Client: The target is the flagellar assembly factor FliW from a Thermoleophilia bacterium: MTTIQVESTRFGPFDVESEIVLHFPQGMIGFPRQSDYVLIKQRDDSVFLWLHSTTDASLAFPVVLPWAFYWDYEVKLSDDDLGSIEVLNASQISILCVVNVGSDVRQGTINLFSPIVINNDNRTAKQVINTADGYSTRDRLFKAAGDPTPVAMHEGESRNVAILTQAA

The starting minibinder is: MISEEELKAFANNPAYINPAKPFKELKKTDLSIFSKELLKKAKKQLEKIKKWIGPPKEEIEEVIKKIDKYL

This is the structural model for those sequences.
Amino acid sequence: MTTIQVESTRFGPFDVESEIVLHFPQGMIGFPRQSDYVLIKQRDDSVFLWLHSTTDASLAFPVVLPWAFYWDYEVKLSDDDLGSIEVLNASQISILCVVNVGSDVRQGTINLFSPIVINNDNRTAKQVINTADGYSTRDRLFKAAGDPTPVAMHEGESRNVAILTQAA
Amino acid sequence: MISEEELKAFANNPAYINPAKPFKELKKTDLSIFSKELLKKAKKQLEKIKKWIGPPKEEIEEVIKKIDKYL
């Protein structure tokens, strides 16, 4: 069991087991040279996570489970994308989407067009193009006036850095 | 029909795993075959999901009421 320390301007330093590190062979869009990330959950009941670089202390993407906002979300992946991360069946993968949230989280958007696909078995990940119709890089997180304020969206409230491990 | 193994996975679901597919199976399943402990965990997960914006809240409430019959 090997532990690495991750520096973070957002959370301060924290330790992770090396086996939970996600490898992005092509990086995230806009960051092709940053290949190693970990997922951080501040609260057990939150759908929001941080995808944090293990090598750049200031680099993290807020991500969510898209079904928390779009229950009927559909992802169509090319054979090339599935092959590049060695996916054999749908039970091997997790899907997360980058969000853009500012000071008013109700104005936040979600990138349903370029989801992150994670192969849970080998911990390789890729940001891919979703070929299903009707999604954009800036779909609204909150569709209409009167949507409830999600309690689990408070960032910076918890000092507990929870590192997600896959349950088999 | 959801298996015991799938229900355990749903009940312990981390935030990045799709809950919508197992929920569709859970709706169709005879719950009498599961332990009260497992059903309590599944209910707790459904209460979290019910707070989300996207899920069909009425259907989730119906399943919670279904679970409550066995608790």

Consultant: The structures and outcomes here all come from computer prediction, with no binding measured.

Client: How would you rate P19→W as a change to the binder?

Consultant: Very harmful to predicted binding. The binder's P19, in helix 2, rests against the target's L65, W67 and W71. With tryptophan there, the complex cannot be placed reliably. The double ring may be too bulky for that space.

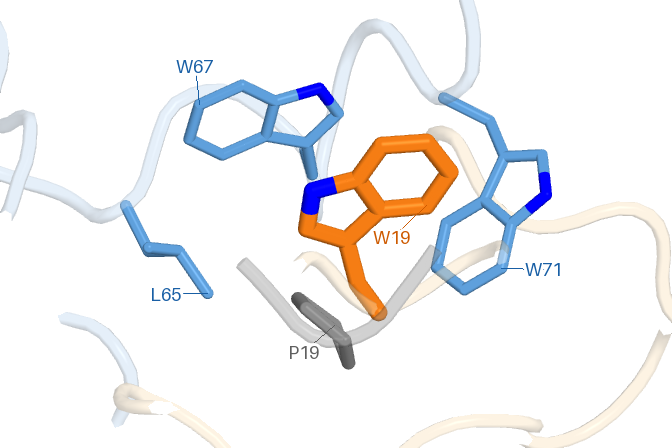
P19→W laid onto the earlier pose, with the old side chain gray, the new one orange, and target residues L65, W67 and W71 blue. The close-ups each come from a single predicted structure, whose polar contacts are dashed; some don't hold up in repeat predictions, and the text doesn't count them.

Client: Does P19→Y make the association less stable?

Consultant: Yes, it is predicted to be much less stable. The same contacts are at stake, and again no clear binding arrangement emerges. This patch of the target is hydrophobic, but it seems unable to accommodate a large aromatic ring from here.

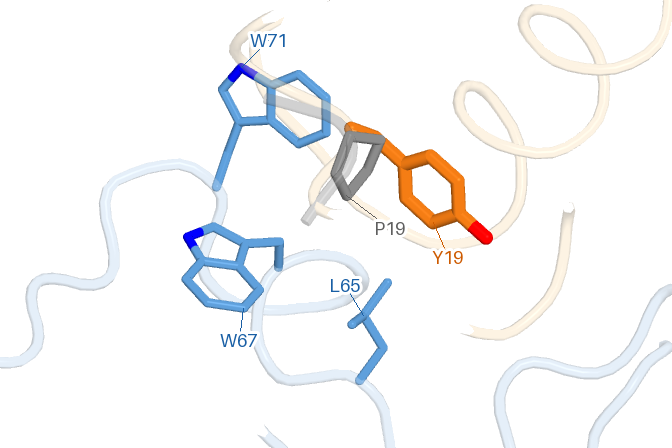
P19→Y laid onto the earlier pose, beside the target's L65, W67 and W71.

Client: Does P56→V leave binding better or worse?

Consultant: Far worse, as modelled. The binder's P56 is a loop residue lying against the target's W71, and the valine variant has no dependable placement. Proline both stiffens a loop and stacks well on aromatic rings, so either role may be missed.

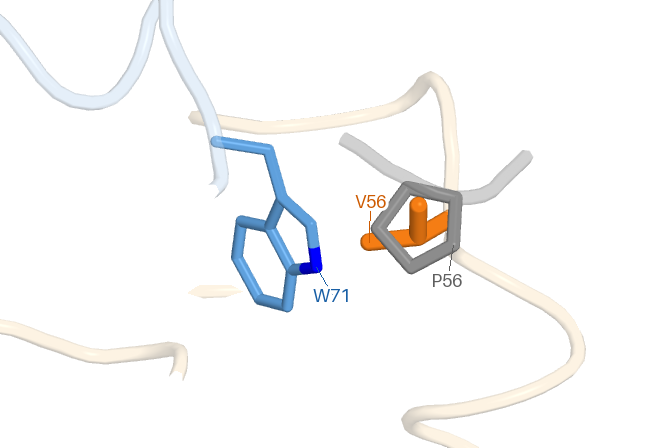
P56→V beside the target's W71.

Client: What is your verdict on N18→D + G54→P?

Consultant: Strongly unfavourable; expected binding drops and the docking becomes uncertain. The binder's N18 touches the target's W67, while G54, in another loop, makes a backbone hydrogen bond with the target's A68. Aspartate adds a charge, and proline removes a backbone NH and restricts the loop. Either could be responsible.

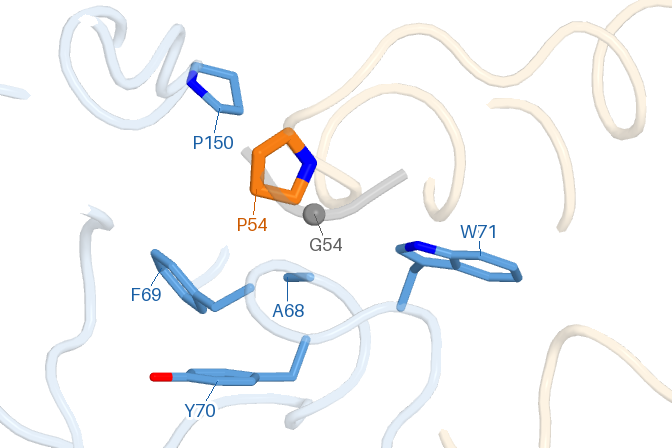
G54→P with the target's A68, F69, Y70, W71 and P150.

Client: How do you rate A15→V?

Consultant: Harmful to binding, by the prediction. The binder's loop residue A15 only grazes the target's L65, whereas valine sits against both L65 and S94. The added contact does not explain the decline, though a branched side chain might strain the loop.

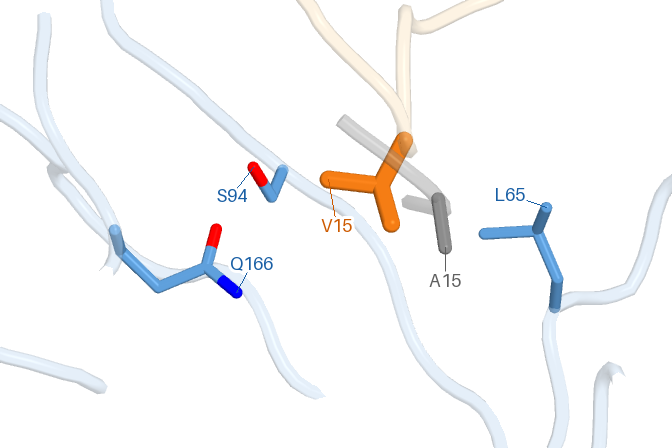
A15→V, with the old binder laid onto the new pose, near the target's L65, S94 and Q166.

Client: Does N18→P + P55→G destabilize the association?

Consultant: Yes, severely, in the model, which no longer settles on a bound arrangement. The binder's N18 meets the target's W67, and its P55 meets W71. One loop loses a polar side chain and stiffens, while the other loses a ring and loosens. This trial cannot separate the effects.

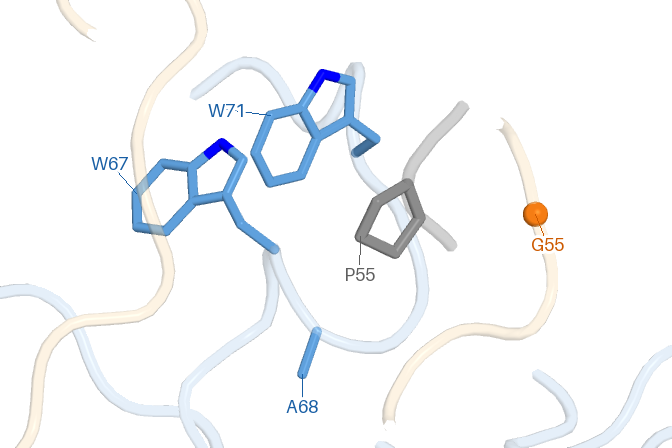
P55→G laid onto the earlier pose, near the target's W67, A68 and W71.

Client: Is binding better or worse with I53→P?

Consultant: Better, as predicted, and this becomes the working design. In this binder loop, proline keeps isoleucine's contacts with the target's F69 and F142. It gives up a backbone hydrogen bond with A68, and the binder's W52 loses touch with the target's W67. The contacts therefore don't explain the gain; perhaps proline holds the loop in a shape suited to binding.

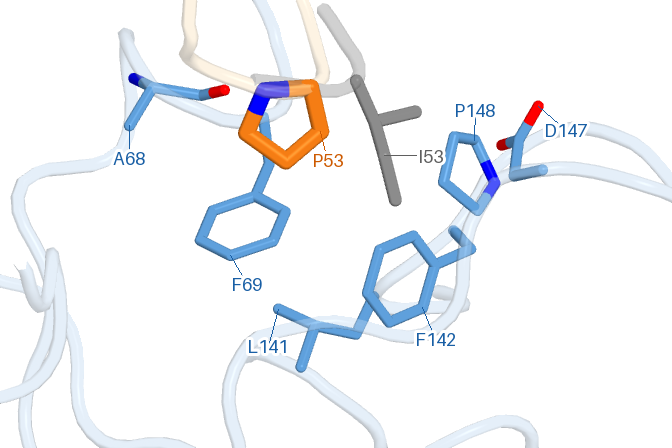
I53→P with the target's A68, F69, L141, F142, D147 and P148.

Client: What verdict does P19→L + G54→N get?

Consultant: Very unfavourable for predicted binding, with no trustworthy placement. In the working design, P19 touches the target's W67 and W71, and G54 bonds to the backbone of its A68. A side chain at 54 could crowd that close approach, but the two mutations share the result.

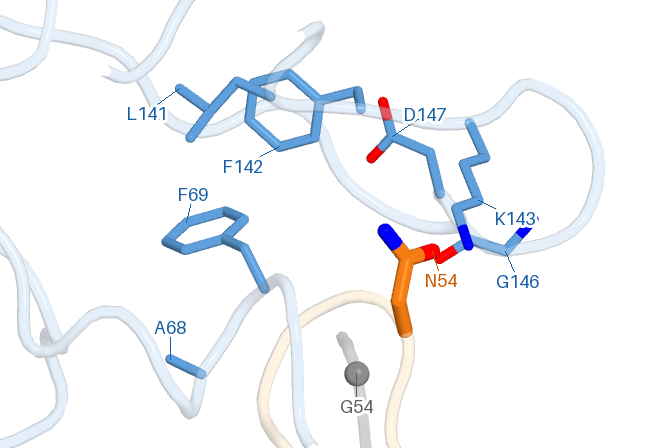
G54→N with the target's A68, F69, L141, F142, K143, G146 and D147.

Client: How would you rate P19→V?

Consultant: Very harmful to modelled binding. Valine still touches the target's W67 and W71, but the binder shifts, bringing its I17 and W52 against W67. Those contacts give no clear reason for the loss. Valine branches right next to the backbone, which may fit this helix position poorly.

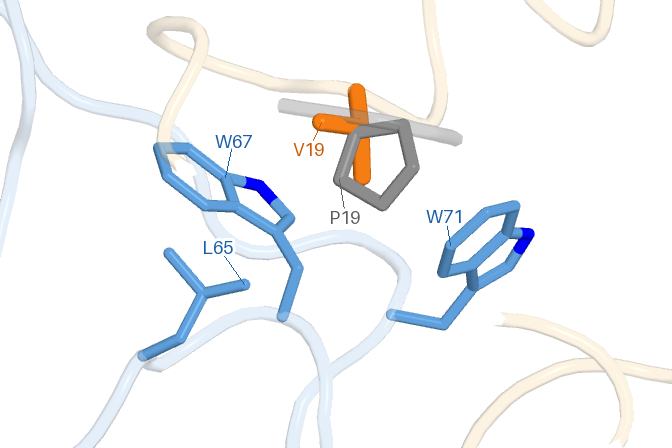
P19→V beside the target's L65, W67 and W71.

Client: Does I49→V make the complex less stable?

Consultant: Yes, computed stability falls. The binder's I49, in helix 3, leans on the target's W71, and valine does too. Being one carbon shorter, it probably covers the ring less fully.

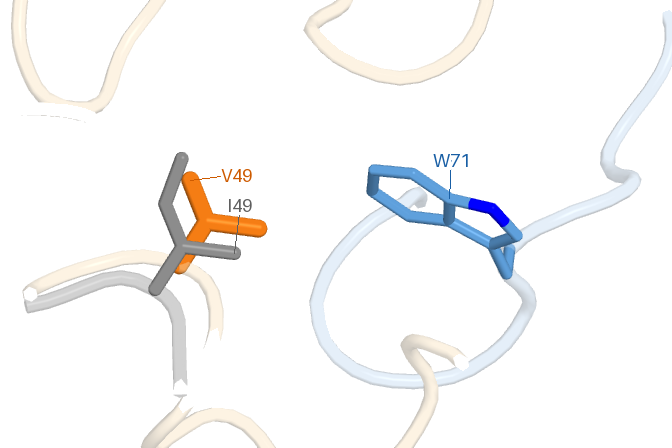
I49→V beside the target's W71.

Client: Does I17→P bind better or worse than the working design?

Consultant: Better, in the prediction, so it is carried forward. The binder's loop residue I17 only brushes the target's L65 and I93, while proline nestles against W67, A90, I93 and I95. The binder shifts: its A9 meets the target's S91, and its N13 hydrogen bonds to S94 and the backbone of I93, although P53 leaves the target's F142. A stiffer loop plausibly sits more closely along this target strand.

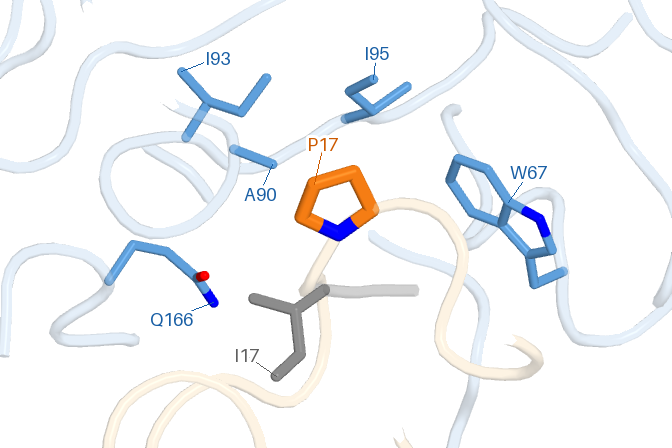
I17→P with the target's W67, A90, I93, I95 and Q166.

Client: And your verdict on F23→Y + P53→L?

Consultant: Strongly unfavourable; predicted binding goes down. In binder helix 2, tyrosine touches the target's W71 as phenylalanine does. At 53, leucine trades proline's contacts with the target's A68 and F69 for F142 and P148, and restores the backbone hydrogen bond to A68. The looser loop or the added hydroxyl could be the cost, but neither is tested alone.

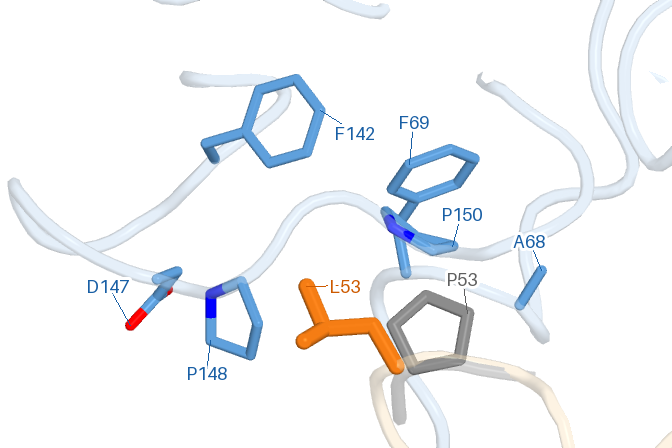
P53→L with the target's A68, F69, F142, D147, P148 and P150.

Client: How do you rate N12→D?

Consultant: Most likely neutral for predicted binding, and the working design stays as it is. The binder's N12, in helix 1, just skims the target's A168, and aspartate makes no lasting contact. The position seems too peripheral for this charge to matter.

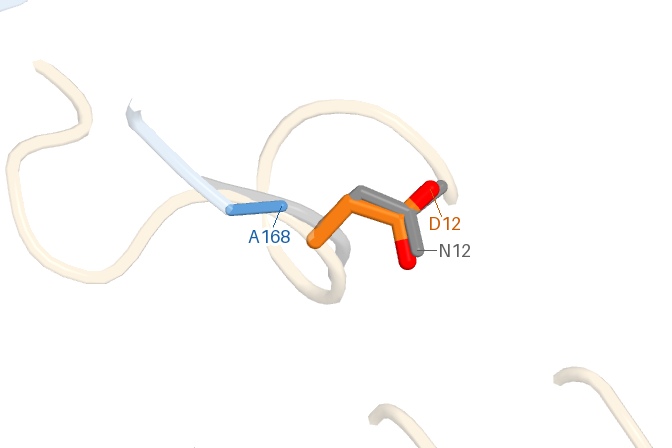
N12→D near the target's A168.

Client: Does N18→I make the association less stable?

Consultant: Yes, far less stable in the model. Asparagine rests against the target's W67, but isoleucine hardly reaches it. The binder's Y16 gains contact with the target's S91, while W52 loses W71. Asparagine often caps the start of a helix, and 18 comes just before helix 2, so isoleucine may disturb the local shape.

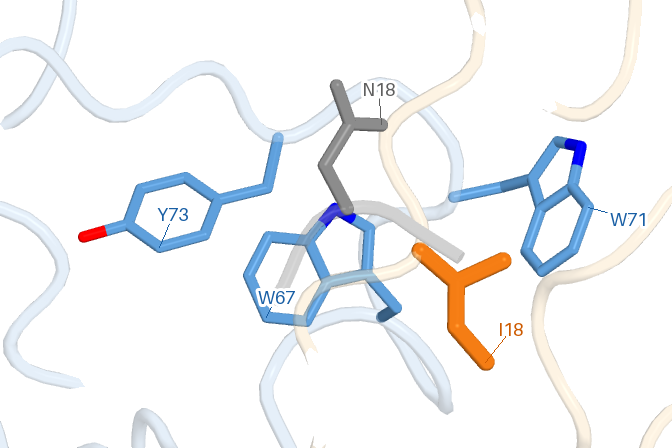
N18→I with the target's W67, W71 and Y73.

Client: Is binding better or worse with P19→L + A20→S?

Consultant: Better, as computed, and both mutations join the working design. Leucine keeps proline's contacts with the target's W67 and W71. Serine stays against W71, like alanine, and adds a hydrogen bond to its backbone. The binder's N18 now bonds to the backbone of the target's V75, while P14 meets L65 and Y16 meets A90. In exchange, the binder's P17 leaves W67 and I95, and W52 is recorded apart from W71.

The new hydrogen bonds may help, though neither mutation can take sole credit. Leucine is evidently acceptable at 19 in this setting, which casts more suspicion on G54→N in the earlier pair.

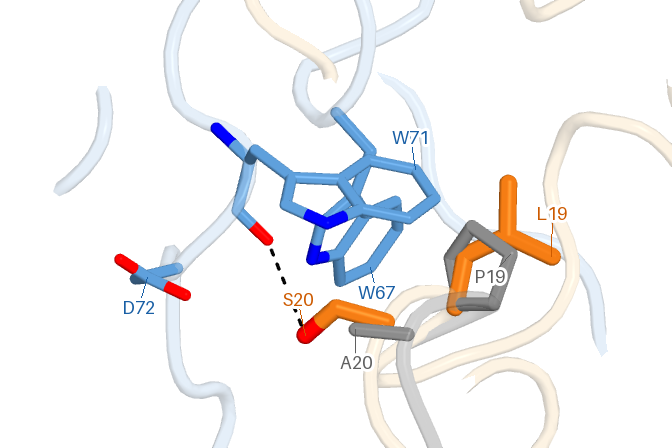
P19→L + A20→S with the target's W67, W71 and D72.

Client: What verdict would you give S20→K?

Consultant: Very unfavourable; expected binding falls sharply. The binder's S20 tucks against the target's W71 and bonds to its backbone, and with lysine the binder's placement is unresolved. The target's acidic D72 is nearby, but the spot probably has room only for a small side chain.

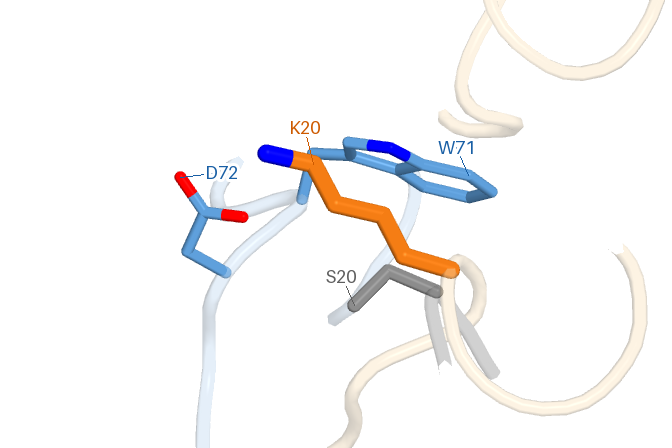
S20→K laid onto the earlier pose, beside the target's W71 and D72.

Client: How would you rate I49→A?

Consultant: Harmful to predicted binding. Isoleucine reaches from helix 3 to the target's W71, whereas alanine keeps no consistent contact with the target. Together with the valine result, this suggests that the full length of the side chain is useful.

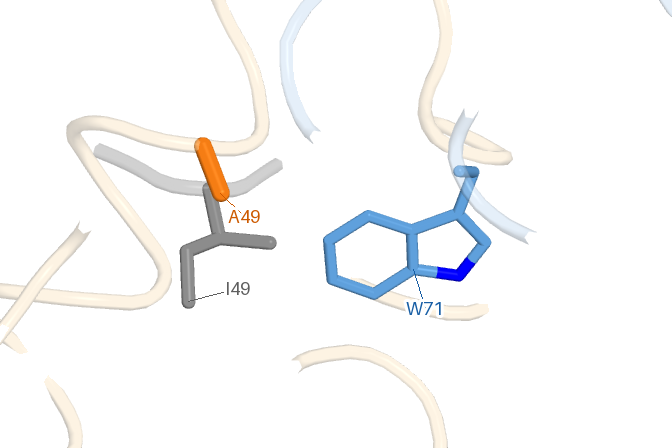
I49→A near the target's W71.

Client: Does Y16→L + W52→R make the complex less stable?

Consultant: Yes, much less stable as modelled, with no reliable bound arrangement. The binder's Y16 touches the target's A90, and its W52 spans V47, L65, W67 and A68. Putting a charged arginine on that hydrophobic surface is a plausible cause, but the loss of tyrosine may also contribute.

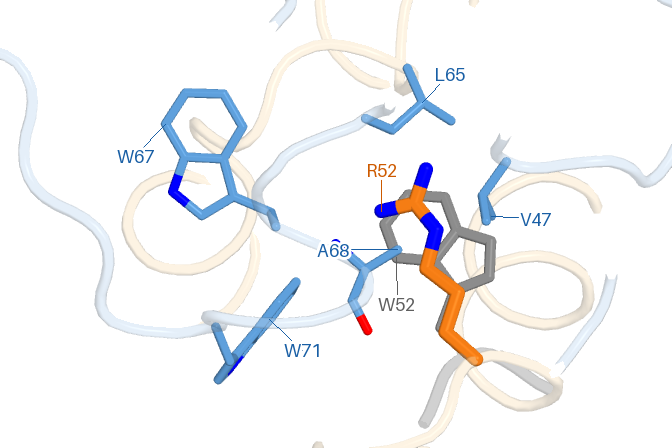
W52→R laid onto the earlier pose, with the target's V47, L65, W67, A68 and W71.

Client: Which design is best overall?

Consultant: The one carrying I17→P + P19→L + A20→S + I53→P. It is predicted to bind far better than the starting design, with a confidently modelled interface.

Its sequence is: MISEEELKAFANNPAYPNLSKPFKELKKTDLSIFSKELLKKAKKQLEKIKKWPGPPKEEIEEVIKKIDKYL

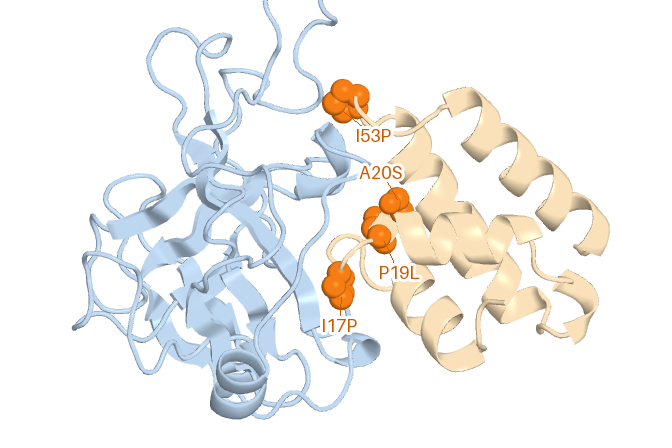
The whole final complex, with the target pale blue, the binder pale orange, and side chains that differ from the start as orange spheres.

Client: What does this target want from a binder?

Consultant: The predictions favor close, mostly hydrophobic cover of the target's W71 and W67. The binder surrounds W71 with L19, S20, F23, I49, P55 and P56, while W52 lies across W67 and the neighbouring V47, L65 and A68. Position 49 prefers isoleucine to shorter side chains, 20 suits a small residue such as serine, and 19 takes proline or, alongside S20, leucine.

They also favor prolines in the binder's loops: at 17 against the target's A90 and I93, at 53 against A68 and F69, and at 56. Glycine at 54 and asparagine at 18 are worth keeping for their hydrogen bonds to the target's backbone, although 54 is only ever changed in pairs. The binder's N13 and A15 hydrogen bond along the target's I93 to I95 strand. Salt bridges from the binder's K21, K24 and K48 reach the target's E74, D72 and D44 respectively, but their value is untested.

The predictions argue against large aromatics or valine at 19, lysine at 20, isoleucine at 18, and valine at 15 or 56. Extra contact alone is a poor guide here, and the favored changes appear to be those that let the binder's loops sit closely against the target.